Scientist: The target is a tetratricopeptide repeat protein from Cytophagales, possibly a single domain of it.

Target sequence: MSNLSRIDLLKQFVKDEPDNPFNLYALALEYQNTDVGQAVRYFDQLLAQHPEYLPTYFHAAALQAELEAIEKAQVIYKAGIELATAQNDQHSLRELKNAYQNFLFENDLED

Starting minibinder: DEDDDEEESSSEDELRNMLSEALDFVASILKAMNGGGGSSAASEEEREDLAEFVKRVFKLLEKQQ

Structure prediction before any mutation:
Amino acid sequence: MSNLSRIDLLKQFVKDEPDNPFNLYALALEYQNTDVGQAVRYFDQLLAQHPEYLPTYFHAAALQAELEAIEKAQVIYKAGIELATAQNDQHSLRELKNAYQNFLFENDLED
Amino acid sequence: DEDDDEEESSSEDELRNMLSEALDFVASILKAMNGGGGSSAASEEEREDLAEFVKRVFKLLEKQQ
Repeated sequence: MSNLSRIDLLKQFVKDEPDNPFNLYALALEYQNTDVGQAVRYFDQLLAQHPEYLPTYFHAAALQAELEAIEKAQVIYKAGIELATAQNDQHSLRELKNAYQNFLFENDLED
Repeated sequence: DEDDDEEESSSEDELRNMLSEALDFVASILKAMNGGGGSSAASEEEREDLAEFVKRVFKLLEKQQ
């Protein structure tokens, strides 16, 4: 295949299935280690356009925390916890709560 | 004695490369899904979405032939 590779394929999938948040999610994950600015943009798009897509929250908050955007990370973690609670998704809720507690500890925060 | 694959190499090598690249791509996504939250962080929803994604990737490869 050409140098037009994973990113271009994912962008085409986003065009073909605009209602499927997984394509944006995969795109953000693909950028995470190569172009952090684009990863943030696609996670922000997911939060705006697909706020019900629970997998976004863990990774989006963790990336913001890694970038030392502490206030934004906290907002995203709390929103993810609220969503997991509303969806009655106990597995995701436990994972998000654990990540959030570690985040608070690492940043000397209390909530 | 079919050790020499030069006549078949361009077509079969191209398919082999496309399949290898597709598998690497799927593996990379799976690793990223798990890497942020631990080894078993992927939810059932994420696993189902990945399975559908895999189907789309391989359907696209079939059309490229």

Colleague: All the structures and binding effects here are predicted by computer, not measured in a laboratory.

Scientist: The first trial is I29→L, in the binder's first helix. Would it be preferred over the starting design?

Colleague: Yes, it is predicted to bind better and becomes the running best. Isoleucine only grazes target F22 and A26, whereas leucine settles against A26, and binder M33 now reaches F22. Leucine's shape probably suits this hydrophobic patch better.

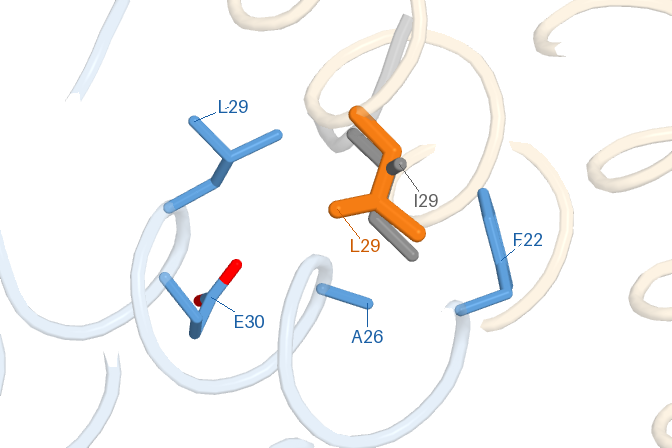
I29→L near target F22, A26, L29 and E30, with the old side chain gray, the new one orange and target residues blue. Throughout, dashed lines are the polar contacts of just the one model drawn; the text counts only contacts that most of the models share.

Scientist: Would S43→F, in the binder's loop, be a gain or a loss?

Colleague: A predicted loss. Serine skims target H91 and S92, while phenylalanine rests on target P55. That added contact doesn't explain the decline.

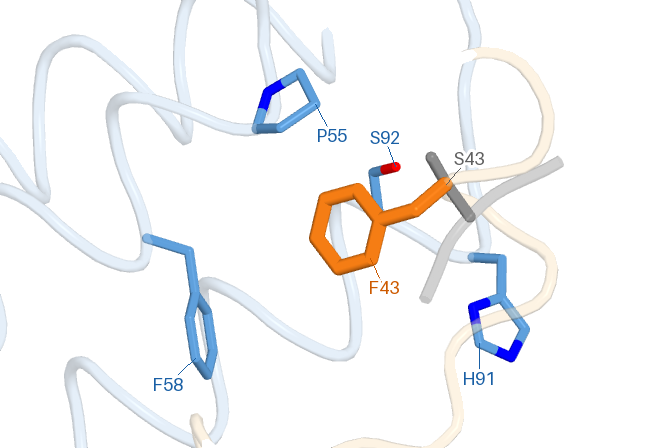
S43→F with target P55, F58, H91 and S92.

Scientist: Does G36→P, also in the loop, improve affinity?

Colleague: No, predicted affinity is about equal, so glycine stays. Neither residue keeps steady contact with the target, though binder E46 loses its packing against target Y25.

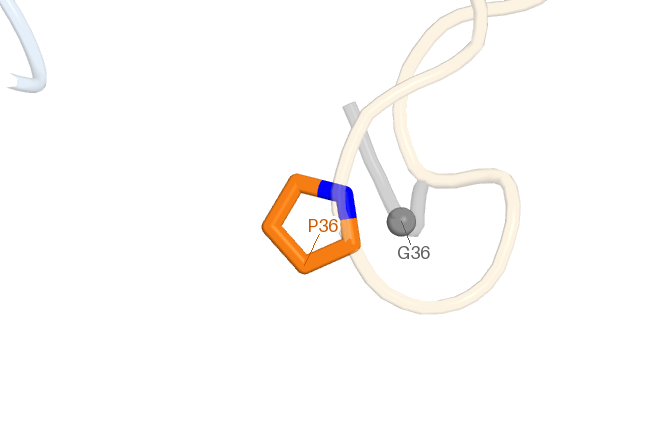
G36→P, with no target residue close enough to draw.

Scientist: Is E46→N with D49→T, in the second helix, bad news?

Colleague: Yes, predicted binding suffers badly. Binder E46 hydrogen-bonds to target Y25 and touches P55, while binder D49 lies against target F22 and hydrogen-bonds to Y53. The variant can't be placed reliably. Carboxylates accept hydrogen bonds well from tyrosines, so losing them may be the cause, but neither mutation can be singled out.

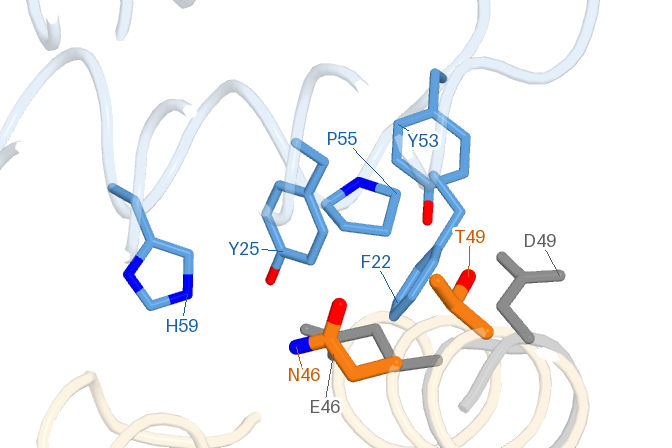
E46→N and D49→T laid onto the earlier pose, near target F22, Y25, Y53, P55 and H59.

Scientist: Would E21→V, in the first helix, be preferred over the running best?

Colleague: No, the running best is predicted to bind far better. Glutamate brushes target R6, and valine has no steady contact, although binder S40 gains a hydrogen bond to target E95. Such small changes don't account for the drop. Lost charge attraction or valine's weaker helix preference might contribute.

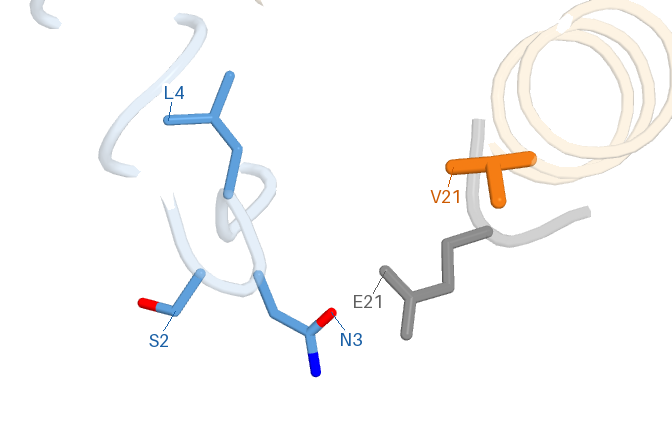
E21→V beside target S2, N3 and L4.

Scientist: Gain or loss for F53→L, in the second helix?

Colleague: A loss, by prediction. Phenylalanine spans target L10, F13 and F22, while leucine keeps the two aromatic partners but misses L10. This hollow seems to need the larger ring.

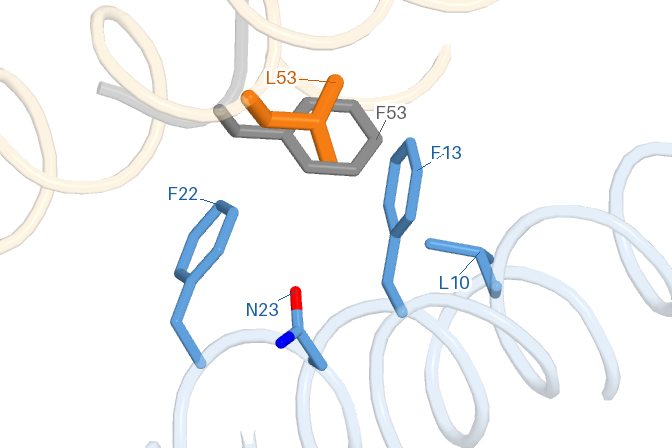
F53→L among target L10, F13, F22 and N23.

Scientist: Does E46→Y give better affinity than the running best?

Colleague: No, predicted affinity is much poorer, with no dependable binding arrangement. A bulky neutral ring replaces the glutamate that hydrogen-bonds to target Y25 beside P55. Both variants lacking E46 fare very poorly, which suggests its carboxylate matters.

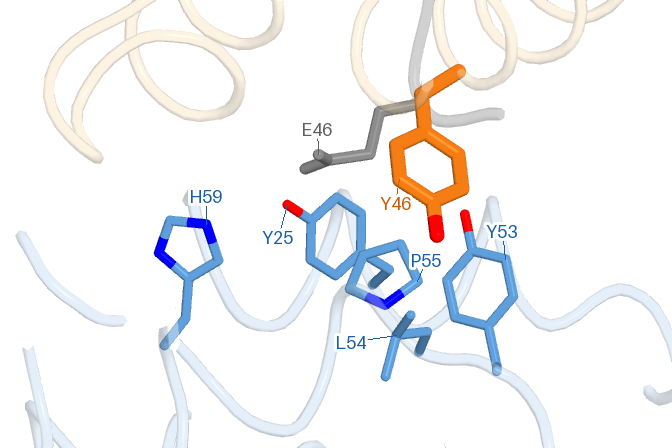
E46→Y near target Y25, Y53, L54, P55 and H59.

Scientist: Is S28→E in the first helix, with G37→K in the loop, bad news?

Colleague: No, good news: predicted binding rises, and both mutations join L29 in the running best. Serine hardly reaches target R6, but glutamate forms a salt bridge with it. Glycine has no steady partner, but lysine lies against target F58 and E95, plausibly suiting both with its hydrocarbon stem and positive tip. Binder L29 and M33 also gain hydrophobic contacts, while E46 loses its packing against target Y25. The two mutations' shares can't be separated.

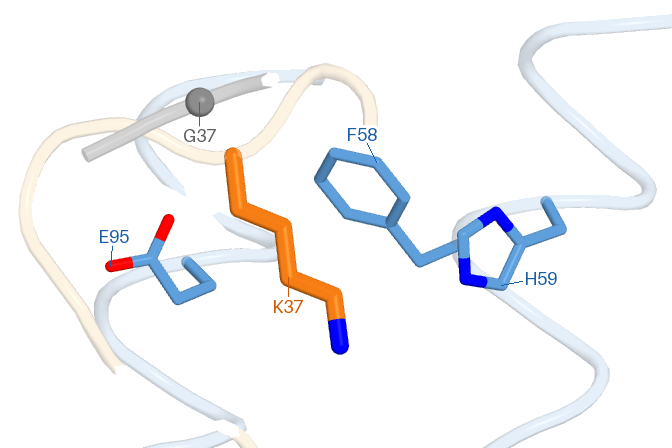
G37→K with target F58, H59 and E95.

Scientist: Would E45→Q, in the second helix, be preferred?

Colleague: No, neither version is predicted to bind better, so E45 remains. Glutamate sits near the like charge of target D89, while neutral glutamine rests against target Y53 and P55. However, binder G38 loses its backbone hydrogen bond to target E95, perhaps offsetting any benefit.

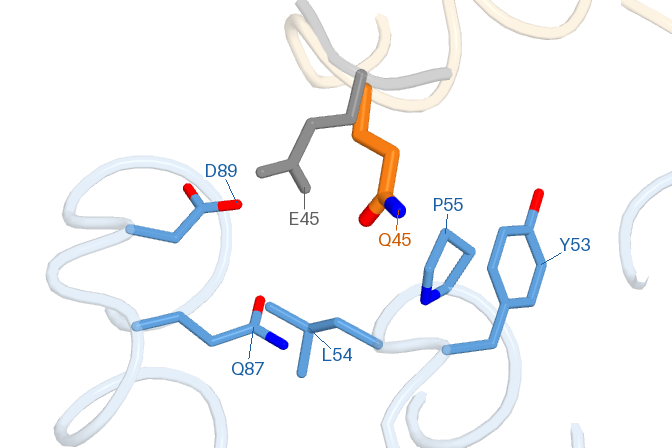
E45→Q near target Y53, L54, P55, Q87 and D89.

Scientist: Would M33→I, in the first helix, plus E45→Q be a gain or a loss?

Colleague: Neither, in the predictions, so both are left out. Isoleucine keeps methionine's contacts with target F22 and Y25 and the backbone hydrogen bond to H59, but misses target L29. Glutamine again meets target Y53 and P55. Position 33 apparently tolerates another hydrophobic side chain.

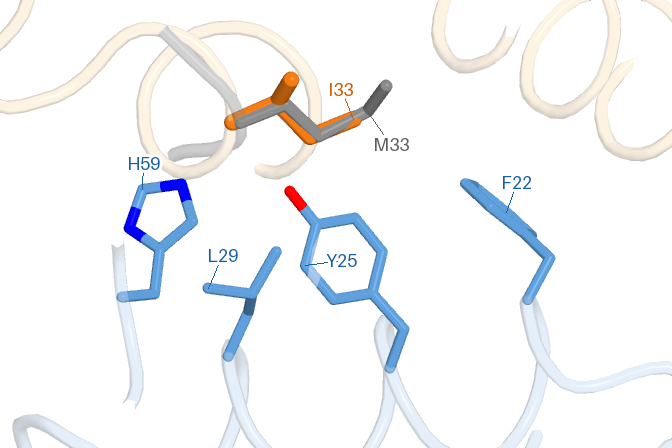
M33→I among target F22, Y25, L29 and H59.

Scientist: Do A32→L and L60→M, one in each helix, improve affinity?

Colleague: No, computed affinity is about equal, and neither is kept. Alanine touches target L29, and leucine adds target E30. At binder position 60, methionine firms up a faint contact with target L9 and F13. But binder L29 trades target F22 and L29 for E30, so the extra bulk may just redistribute the packing.

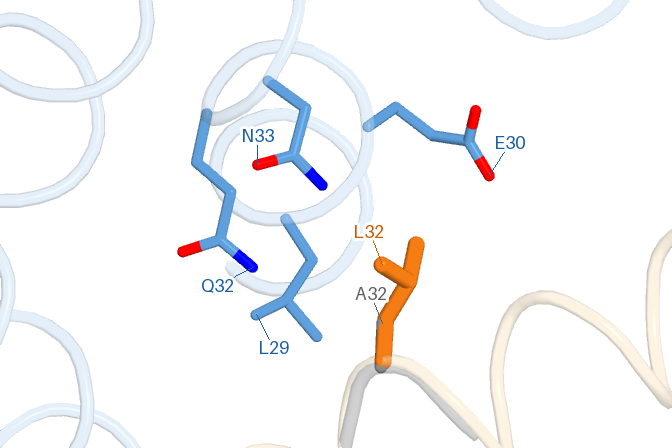
A32→L beside target L29, E30, Q32 and N33.

Scientist: Is F25→M, in the first helix, with E45→Q bad news?

Colleague: Yes, predicted binding suffers. Phenylalanine covers target R6, L9, L10 and E30, while methionine reaches only R6 and L9, and binder E28 loses its salt bridge. Glutamine makes its usual contacts with target Y53 and P55. Since E45→Q alone is neutral, the missing ring is the likelier cause.

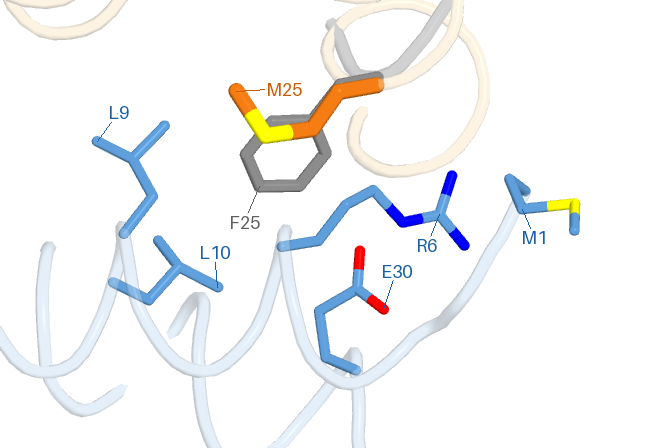
F25→M with target M1, R6, L9, L10 and E30.

Scientist: Would L30→A in the first helix, with A41→S in the loop, be preferred?

Colleague: No, predicted binding is about the same, so the running best stands. Binder position 30 has no steady target contact either way. A41's backbone hydrogen bond to target H91 gives way to serine's glancing contact with target E95, and binder G38 loses its bond to E95. These loop bonds seem dispensable here.

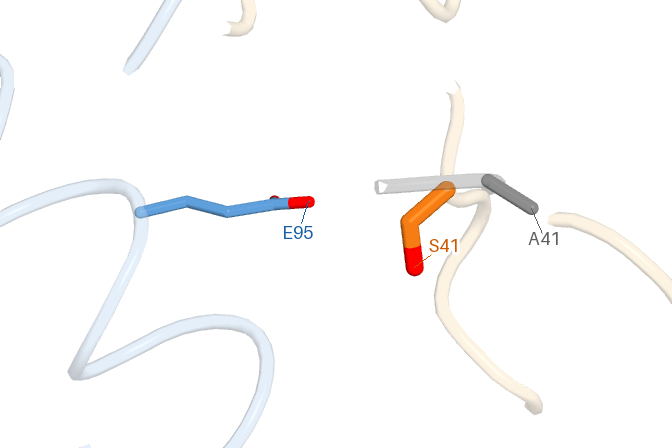
A41→S near target E95.

Scientist: Gain or loss for M33→D?

Colleague: A large predicted loss, leaving the binder without a trustworthy placement. Methionine nestles among target F22, Y25 and L29, with its backbone bonded to H59. Since isoleucine is tolerated there, the likely problem is putting a short, charged side chain into a hydrophobic site.

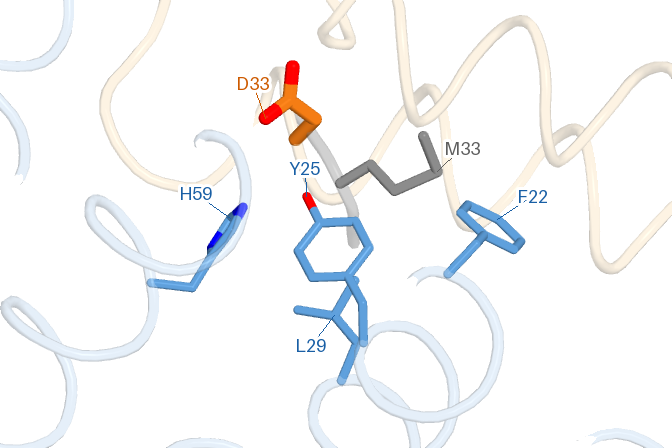
M33→D laid onto the earlier pose, among target F22, Y25, L29 and H59.

Scientist: Does E21→T with G36→P give better affinity?

Colleague: No, far poorer predicted affinity. Glutamate's light contacts with target M1, S2 and R6 vanish, as does glycine's with target F58. Binder E28 loses its salt bridge, M33 leaves target L29, and K37 leaves F58. Suspicion falls on position 21, where valine, also neutral and beta-branched, does badly. But proline's earlier neutral result predates the neighboring K37, so it could contribute.

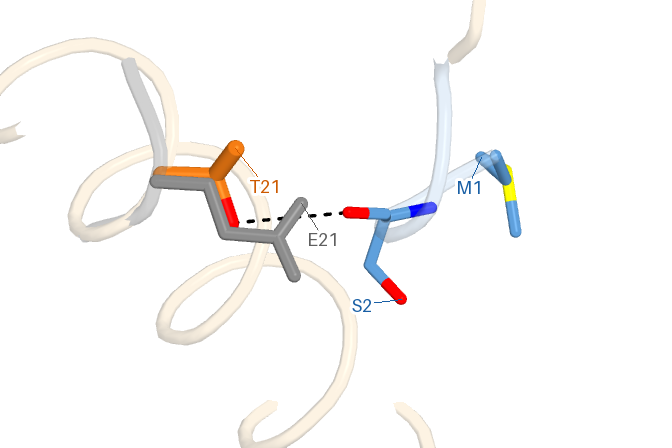
E21→T beside target M1 and S2.

Scientist: Is F25→M with A32→L bad news?

Colleague: Yes, binding is predicted to weaken. Methionine again misses target L10 and E30, while leucine adds E30 to alanine's contact with target L29. Binder K37 gains a salt bridge with target E95, but G38 loses its bond there, and E28 touches target R6 without bridging. Both F25→M variants decline, which points to the ring, though that mutation is never tested alone.

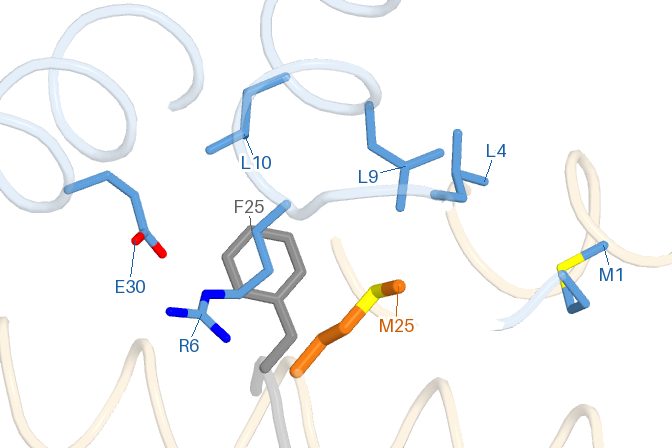
F25→M near target M1, L4, R6, L9, L10 and E30.

Scientist: Which design is best overall?

Colleague: The one carrying I29→L, S28→E and G37→K. It is predicted to bind far better than the start, with a confidently modelled interface.

Final sequence: DEDDDEEESSSEDELRNMLSEALDFVAELLKAMNGGKGSSAASEEEREDLAEFVKRVFKLLEKQQ

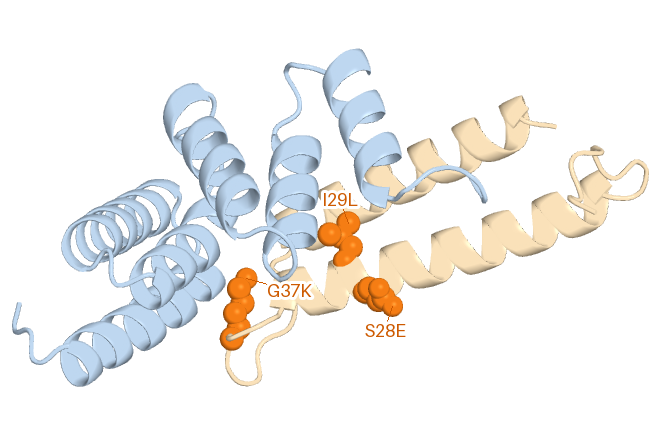
The final complex, target pale blue and binder pale orange, with side chains that differ from the start as orange spheres.

Scientist: So what does this target want from a binder?

Colleague: The predictions favor a hydrophobic center: aromatic rings at binder positions 25 and 53 over target L9, L10, F13 and F22, leucine at 29 against target A26, and methionine or isoleucine at 33 against target F22 and Y25.

Around it, they favor binder E46 and D49 facing target Y25 and Y53, and the combination of E28 by target R6 with K37 by target F58 and E95. Binder R56 bridges to target E17, though it is never varied. Keeping E21 is favored despite its sparse contacts.

They argue against shrinking either ring, putting aspartate at 33, replacing the glutamates at 21 or 46, or adding phenylalanine at 43. Extra contacts at 32, 45 and 60 bring no predicted gain.